Scientist: How does a nanobody grip a site that mixes greasy rings with polar and charged groups, spread over loops and helices? The target is a DUF1993 domain-containing protein from Myxococcia.

Its sequence is: MSSNLYDATVPIFTKHLTGANKWLDKAAAFAEAKKFDVQVLMDARLAPDQYHFIKQIQGACDQAKYTVAKLTGKEPPSHPDNERTINEVRARLKTAVDYLGTFKREEFNGAEERACKHTWMPASLRGGDYLDHFCLPNFHFHMTTAYAILRHNGVDVGKNDYIVELPFPKT

The starting nanobody is: QVQLQESGGGLVQAGGSLRLSCAASGNIYSIAFMGWYRQAPGKEREFVAGILYDELFYADSVKGRFTISRDNAKNTVYLQMNSLKPEDTAVYYCAAFSFQFEELYWGQGTQVTVSS

In silico complex, binder last:
């Protein structure tokens, strides 16, 4: 589909992370209507041994950050996982989107064949396989889990809050 | 949380053998990777051998000399080190990675010293 991994990463991660702000708006409105503190939703989890909502968002932001950094051969900035409130989650999403916005399309030239590795990996992956087999699955796992925490608790989010934009050709 | 306990290090003459063990405890059901890294003085920690799911991986420098294996009943991985060379001298660390917690866990390390 795309001939440059920029097109498969920066605009895609950006629209999904931006869309999560609308989920936060719906979560806040739901908590207000039901007369409980939205913090309960920020701390909620699907299972006792899975990460809570805030950590799922942190994980998605980190995956987007590491993906573009590794594919372009850059050292990613540090984003400490110290958010505790809904407004701090909004700030974390903005930080991730702002970082994604610093990338230019030409920085991804050659990214498909760049050797990408995390410490736990026994060997490097070429950039295309790194993106397709690890980065995208992990990003959507975190995003979908965050979505599911809200949906499971009764927040009015559906598939149209996840699939937010389609890039139809202009003619 | 996952805790890792190494054992089996020591002093051995070149050409000798050692077997390292790493027992995992805690929330072990989400571990996808277990393996061994080593760090010689003044050098970076480097991958030695690992099991990712059921696939075995070895660094080129140890292929044919080292064998990694797993005993699922004991939640333990082993590193059989044969034909040891002085350049194998290092602190050997057990590591485990959990996708569920997105954490890389490390043991305390065990010293392996190979004398000429």
């Amino acid at each position: 589909m795309s001939s440059n991994l920029y097109d498969a990463t920066v605009p895609i991660f950006t629209k999904h992370l931006t869309g999560a702000n609308k989920w936060l708006d719906k979560a806040a409105a739901f908590a207000e209507a039901k007369k409980f503190d939205v913090q309960v939703l920020m701390d909620a989890r699907l299972a006792p041994d899975q990460y809570h909502f805030i950590k799922q968002i942190q994980g998605a932001c980190d995956q987007a950050k590491y993906t573009v950094a590794k594919l372009t051969g850059k050292e990613p900035p540090s984003h400490p996982d110290n958010e505790r409130t809904i407004n701090e989650v909004r700030a974390r999403l903005k930080t991730a989107v702002d970082y994604l916005g610093t990338f230019k399309r030409e920085e991804f030239n050659g990214a498909e064949e760049r050797a990408c590795k995390h410490t736990w990996m026994p060997a490097s992956l070429r950039g295309g396989d790194y993106l397709d087999h690890f980065c995208l699955p992990n990003f959507h796992f975190h995003m979908t889990t965050a979505y599911a925490i809200l949906r499971h608790n009764g927040v009015d989010v559906g598939k149209n809050d996840y699939i937010v934009e389609l890039p139809f050709p202009k003619t | 949380q996952v805790q890792l306990q190494e054992s089996g290090g020591g002093l051995v003459q070149a050409g000798g053998s050692l077997r390292l063990s790493c027992a995992a405890s805690g929330n072990i059901y989400s571990i996808a990777f277990m393996g061994w890294y080593r760090q010689a003085p003044g050098k970076e920690r480097e991958f030695v051998a690992g099991i990712l799911y059921d696939e075995l991986f070895y660094a080129d420098s140890v292929k044919g000399r080292f064998t990694i294996s797993r005993d699922n009943a004991k939640n333990t991985v082993y590193l059989q080190m044969n034909s040891l060379k002085p350049e194998d001298t290092a602190v050997y660390y057990c590591a485990a990675f959990s996708f569920q917690f997105e954490e890389l866990y490390w043991g305390q390390g065990t010293q392996v010293t190979v004398s000429s």

Colleague: It has to cover the oily surfaces while finding partners for the polar groups it buries. None of these binders has been made or tested; structures and binding effects alike are predictions. Numbering runs sequentially along each chain, without an antibody scheme, and mutations are always in the binder.

Scientist: Take tyrosine in place of Phe33, valine in place of Phe97 and histidine in place of Gln100. Phe33, in CDR1, grazes the target's Trp120 and Pro122. In CDR3, Phe97 rests against Trp120 and Gln100 hydrogen-bonds to the target's Asp49 backbone. Would binding strengthen?

Colleague: No, it is predicted to weaken sharply. No reliable pose emerges, and the blame could lie with any of the three.

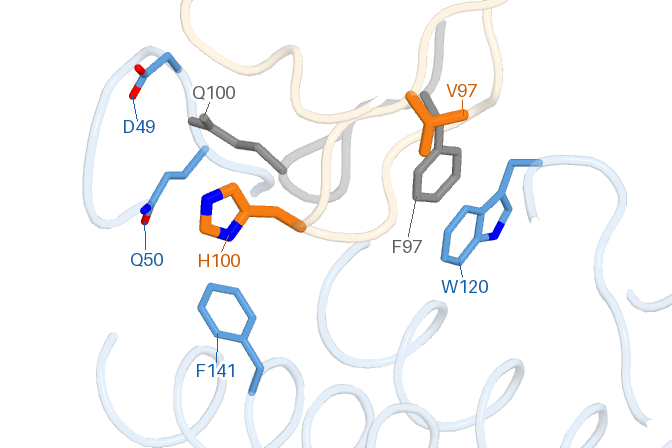
Histidine at 100 and valine at 97, laid onto the earlier pose near Asp49, Gln50 and Trp120, with old side chains gray, new ones orange and target residues blue. In every panel, a dashed line is a polar contact in that particular model; the discussion ignores those that don't recur across predictions.

Scientist: Next, tyrosine in place of Phe33 again, with valine in place of Phe57 and histidine in place of Glu103. Phe57, in CDR2, lies against the target's Pro122, while Glu103 brushes its Tyr51. Upgrade or downgrade?

Colleague: A large predicted downgrade, with no convincing placement. Losing a ring against proline may hurt, but the mutations can't be separated.

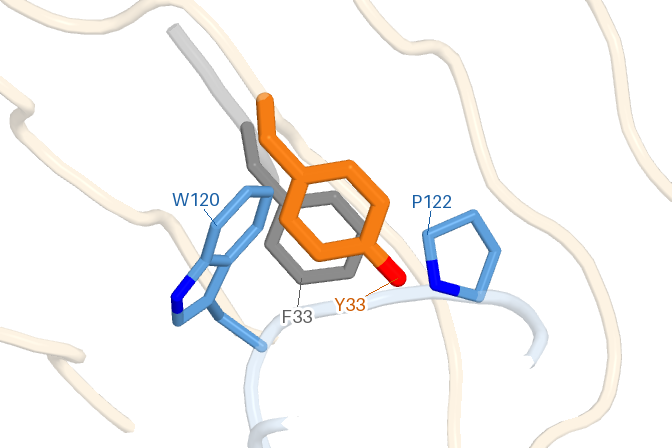
Tyrosine at 33, with the target's Trp120 and Pro122.

Scientist: Say what leucine in place of Phe97 does alone, at that contact with Trp120.

Colleague: It greatly loosens the modelled interaction, leaving the pose uncertain. Leucine is hydrophobic too, so greasiness seems insufficient. The target's tryptophan probably needs a broad, flat neighbor here.

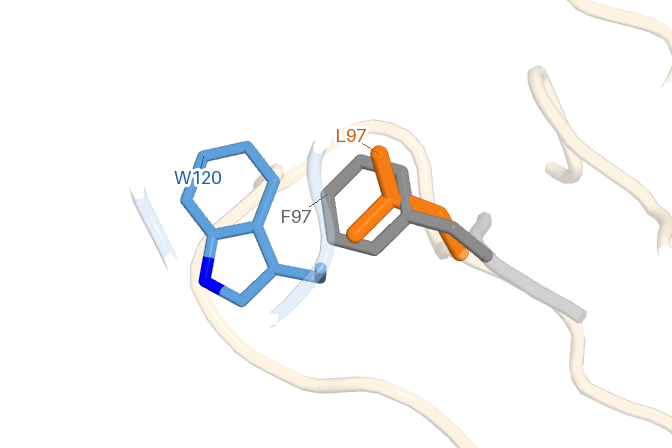
Leucine at 97, with the target's Trp120.

Scientist: Suppose the binder carries isoleucine in place of Phe97, serine in place of Phe99 and glutamine in place of Glu103. Phe99 touches the target's Trp120 and Phe134. Would it bind more strongly?

Colleague: No, predicted binding falls steeply, and there is no trustworthy pose. Removing two rings from around Trp120 is a plausible cause, though neither loss is isolated.

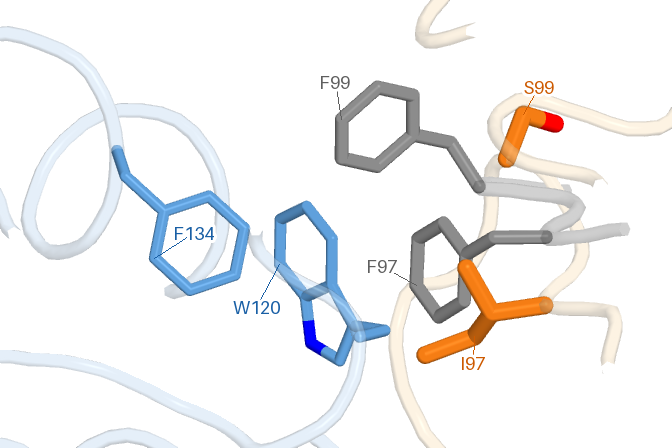
Isoleucine at 97 and serine at 99, with the target's Trp120 and Phe134.

Scientist: What about methionine in place of both Phe57 and Phe97, with asparagine in place of Gln100? That alters the contacts with Pro122, Trp120 and the Asp49 backbone. Up or down?

Colleague: Far down, in the prediction, with no settled binding geometry. Flexible methionine may be a poor substitute for a ring, and asparagine has less reach than glutamine.

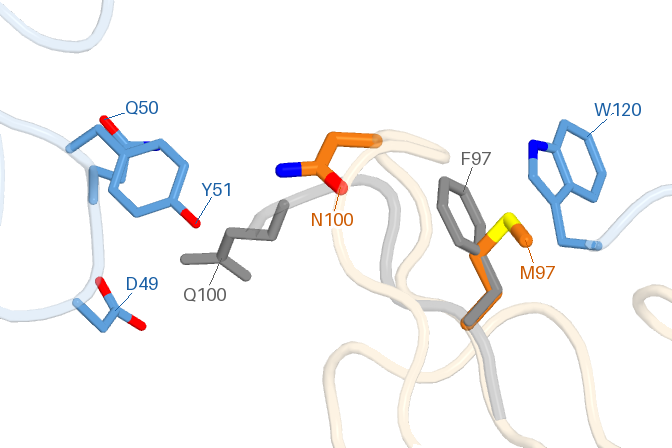
Asparagine at 100 and methionine at 97, laid onto the earlier pose near the target's Asp49, Gln50, Tyr51 and Trp120.

Scientist: Glu102, in CDR3, hydrogen-bonds to the target's helical residues Asn138 and His142, and presses against the histidine. What does glutamine in place of Glu102 do?

Colleague: It loosens the predicted interaction. The hydrogen bonds go, and glutamine only skims the target's Gly59, Gln63 and Asn138, although the binder's Phe33 settles against Trp120. Since the two side chains are nearly the same size, the carboxylate, a charged and strong hydrogen-bond acceptor, probably matters.

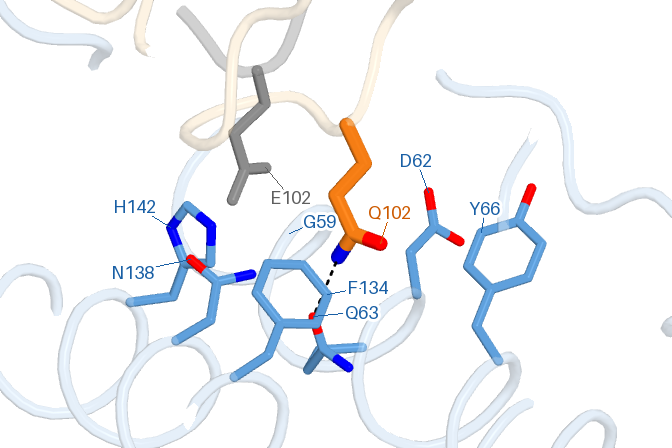
Glutamine at 102, with target residues including Gly59, Gln63, Asn138 and His142.

Scientist: Would binding improve with tyrosine in place of that same Glu102, plus valine in place of Ile28 and threonine in place of Ser30? Those two CDR1 residues have no lasting target contact.

Colleague: No, it is expected to weaken greatly, and no dependable pose appears. A bulky neutral ring replacing the carboxylate is the natural suspect, though the CDR1 mutations could contribute.

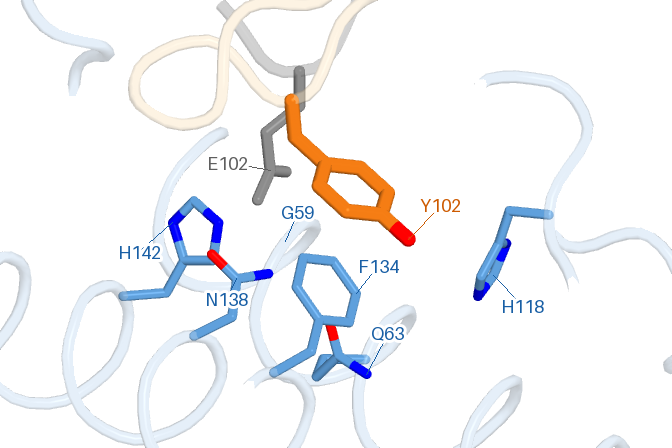
Tyrosine at 102, with target residues including Phe134, Asn138 and His142.

Scientist: Consider glutamate in place of Gln100 and tyrosine in place of Phe101. Gln100 bonds to the Asp49 backbone. Phe101 lies against the target's Asp49 and Tyr51, with a hydrogen bond from its own backbone to Tyr51. Upgrade or downgrade?

Colleague: A predicted upgrade, and both mutations carry forward. Glu100 now leans on the target's Gln50 and hydrogen-bonds to it. Tyr101 keeps the old ring's contacts and adds a hydrogen bond to the Asp49 backbone, presumably through its hydroxyl. Together they seem to satisfy this polar loop more fully.

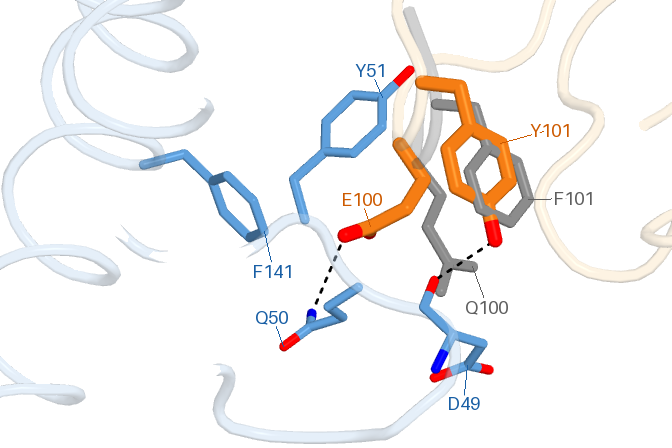
Glutamate at 100 and tyrosine at 101, with the target's Asp49, Gln50 and Tyr51.

Scientist: Say what glycine in place of Asp54 does. That CDR2 aspartate makes no regular contact with the target.

Colleague: Nothing notable; the modelled interaction holds. Glycine makes no regular contact either, which probably explains it. The best design so far keeps Asp54.

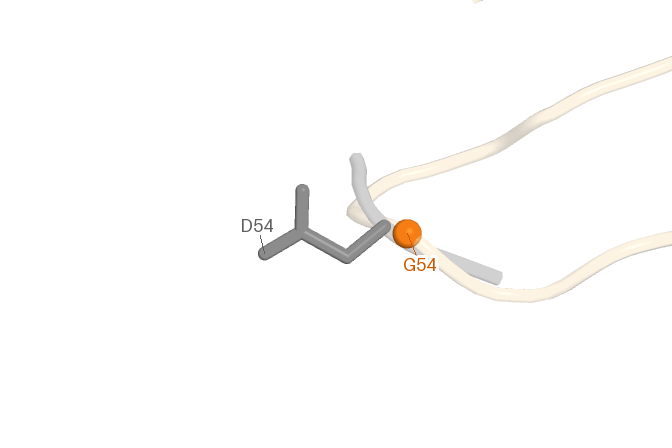
Glycine at 54, with no target residue near enough to draw.

Scientist: Would methionine in place of Phe57 and tryptophan in place of Tyr101 strengthen binding? The old residues meet Pro122 and the Asp49 to Tyr51 loop, respectively.

Colleague: No, the prediction is much weaker. Met57 still covers Pro122, but Trp101 retains only its backbone bond to Tyr51, and Glu100 loses its bond to Gln50. The larger ring may fit this loop badly, though methionine could share the blame.

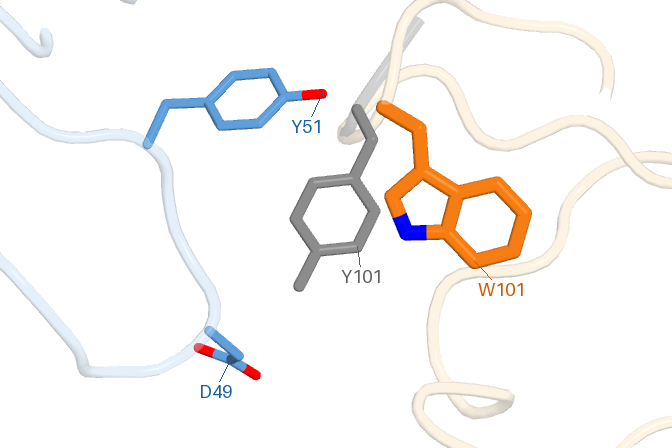
Tryptophan at 101, with the target's Asp49 and Tyr51.

Scientist: Leu52, in CDR2, sits against the target's Trp120. Is phenylalanine in place of Leu52 a step up or down?

Colleague: A step up in predicted binding, giving a new best design so far. Phe52 touches the same tryptophan, and its wider aromatic surface probably fits it more snugly.

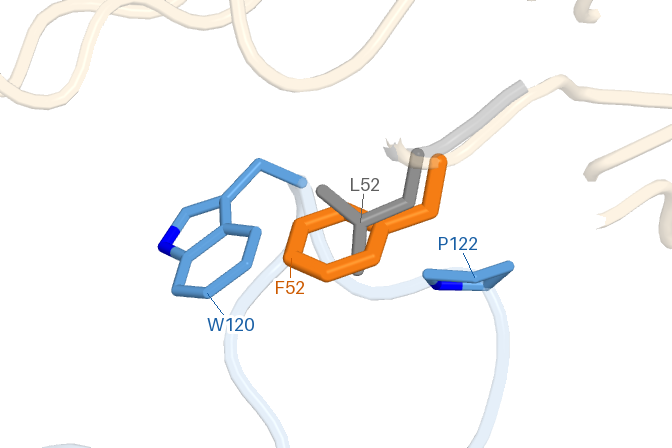
Phenylalanine at 52, with the target's Trp120 and Pro122.

Scientist: What is the effect of leucine in place of Phe57, Pro122's neighbor, with aspartate in place of Tyr101, which bonds to the Asp49 backbone and rests on Tyr51?

Colleague: The computed interaction loosens drastically, with no credible pose. Both rings are gone, and the new aspartate may be repelled by the target's Asp49.

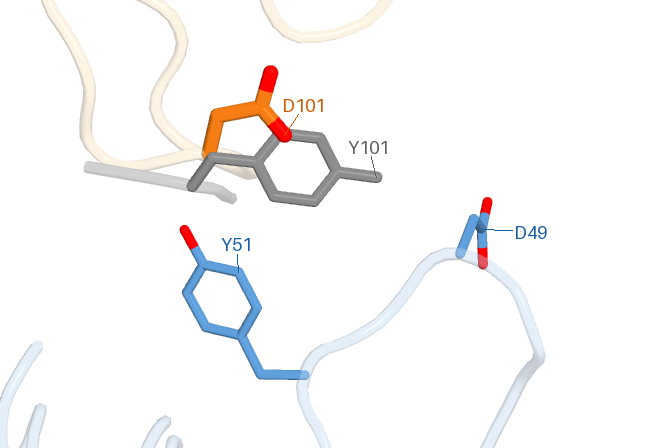
Aspartate at 101, with the target's Asp49 and Tyr51.

Scientist: Now lysine in place of Phe33, histidine in place of Glu100 and isoleucine in place of Tyr101. Phe33 currently lies against Pro122, and the other two hold the loop around Gln50. Stronger binding?

Colleague: No, far weaker by prediction, and the placement is unresolved. Isoleucine lacks tyrosine's hydroxyl and lysine brings charge to a nonpolar patch, so several causes are possible.

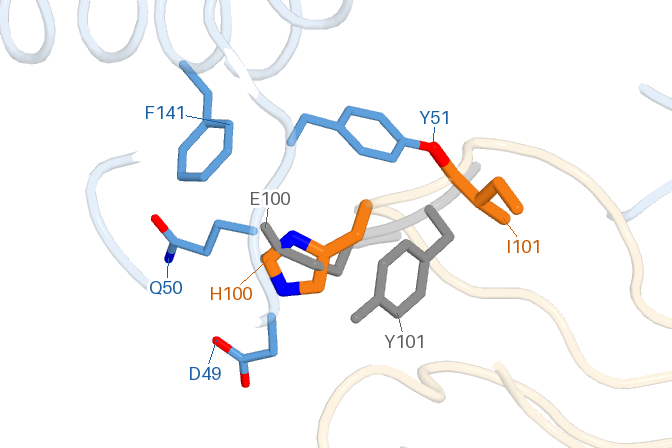
Histidine at 100 and isoleucine at 101, with the target's Asp49, Gln50 and Tyr51.

Scientist: Phe52, Phe97 and Phe99 all touch Trp120, and Phe99 also reaches Phe134. Is aspartate in place of both Phe52 and Phe97, with tryptophan in place of Phe99, an upgrade or a downgrade?

Colleague: A severe predicted downgrade, without a believable pose. Burying carboxylates against a tryptophan is probably costly, and it leaves Trp99's own effect unknown.

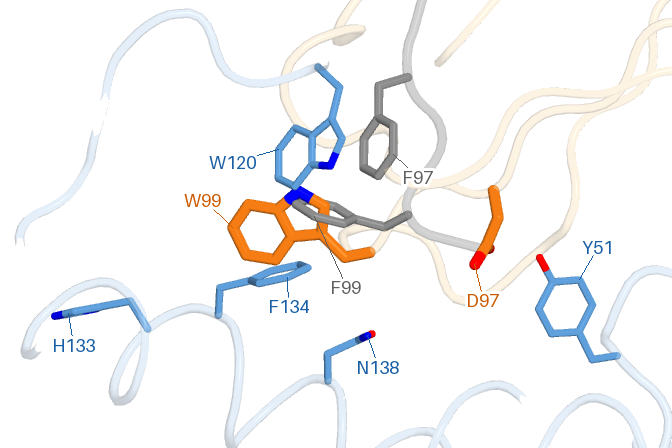
Aspartate at 97 and tryptophan at 99, with target residues including Trp120 and Phe134.

Scientist: Say what valine in place of Ala32, methionine in place of Phe33 and tyrosine in place of Phe97 do. Ala32 has no persistent contact, Phe33 meets Pro122, and Phe97 meets Trp120.

Colleague: They tighten the predicted interaction, and all three join the best design so far. Met33 contacts Trp120, Tyr97 keeps a ring against it, and Val32 stays clear of the target. Better enclosure of the tryptophan may outweigh two losses: Phe99's contact with Phe134 and Glu100's hydrogen bond to Gln50. No single mutation can take the credit.

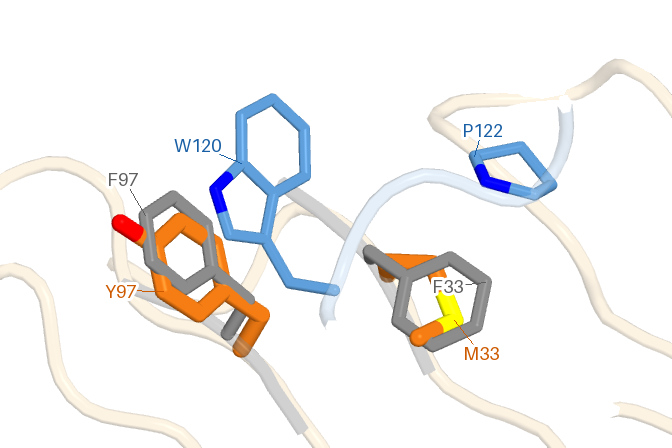
Methionine at 33 and tyrosine at 97, with the target's Trp120 and Pro122.

Scientist: Glu100 still leans on Gln50, and Glu102 bonds to Asn138 and His142. Would phenylalanine in place of Glu100 and asparagine in place of Glu102 strengthen binding?

Colleague: No, it is predicted to drop a long way. Yet Phe100 touches the target's Gln50 and Phe141, Asn102 keeps the hydrogen bonds, Phe99 regains Phe134, and the binder's Trp106 reaches the target's Thr119. The contacts don't explain the drop; losing the negative charges might.

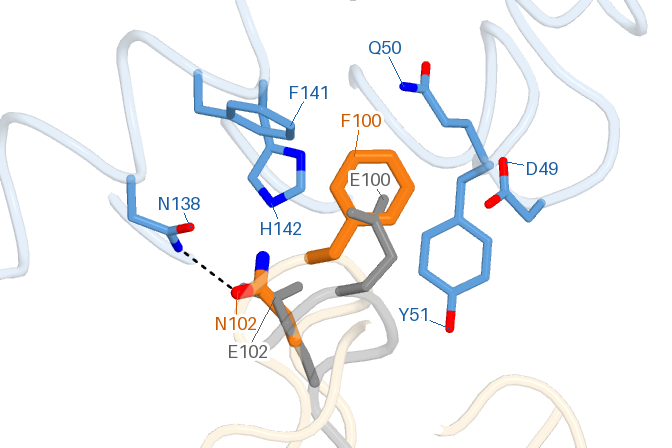
Phenylalanine at 100 and asparagine at 102, with target residues including Gln50, Asn138, Phe141 and His142.

Scientist: Leu104, in CDR3, nestles against the target's Thr119 and Trp120. Upgrade or downgrade for phenylalanine in place of Leu104?

Colleague: A large predicted downgrade. Phe104 keeps both partners, while Phe52 picks up Pro122 and Phe99 recovers Phe134, so the contacts offer no explanation. Perhaps the rigid ring strains a space that suits leucine.

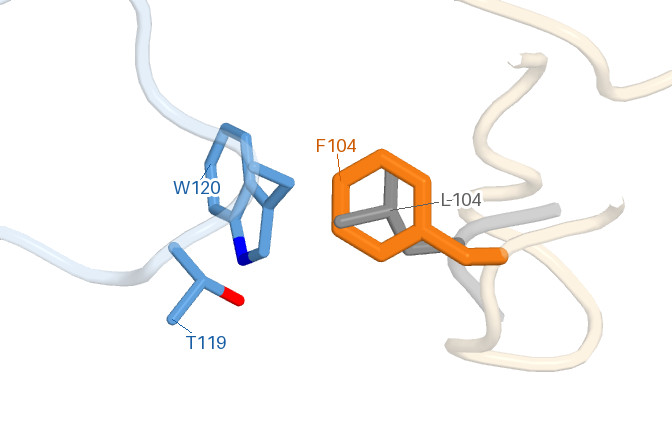
Phenylalanine at 104, with the target's Thr119 and Trp120.

Scientist: Which design comes out best overall?

Colleague: The one with Val32, Met33, Phe52, Tyr97, Glu100 and Tyr101. It is predicted to bind far better than the start, with a confidently modelled interface.

Its sequence is: QVQLQESGGGLVQAGGSLRLSCAASGNIYSIVMMGWYRQAPGKEREFVAGIFYDELFYADSVKGRFTISRDNAKNTVYLQMNSLKPEDTAVYYCAAYSFEYEELYWGQGTQVTVSS

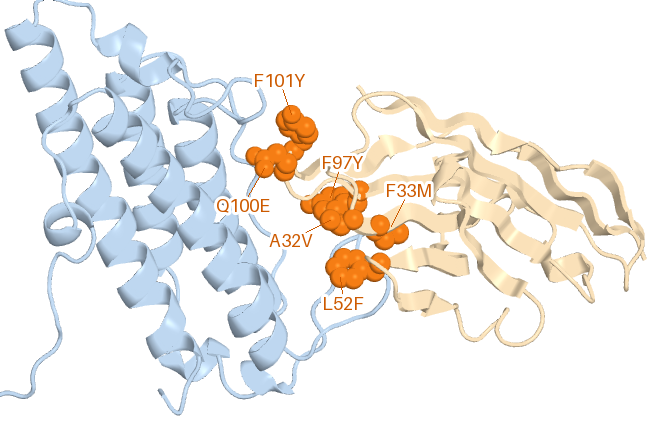
The whole final complex, with the target pale blue, the binder pale orange and side chains that differ from the start as orange spheres.

Scientist: So what does this target want from a binder?

Colleague: The predictions favor a hydrophobic collar around the target's Trp120, made of Met33, Phe52, Tyr97, Phe99 and Leu104. Position 97 appears to need an aromatic ring, and phenylalanine beats leucine at 52, but the reverse holds at 104. Alongside, the binder's Phe57 and framework Phe47 cover Pro122, while framework Tyr37 bonds to the Thr119 backbone.

On the polar side, they favor glutamate at 102 for the target's Asn138 and His142, and Glu100 paired with Tyr101 for the loop from Asp49 to Tyr51. The binder's unchanged Tyr29 also bonds to Asp49 in the final model.

They argue against neutralizing 102, removing the ring at 97 or enlarging 104. Less certainly, since those mutations come in groups, they discourage charges beside Trp120 and replacements for Phe57, Phe99 or Tyr101. Extra contacts alone do not guarantee better predicted binding.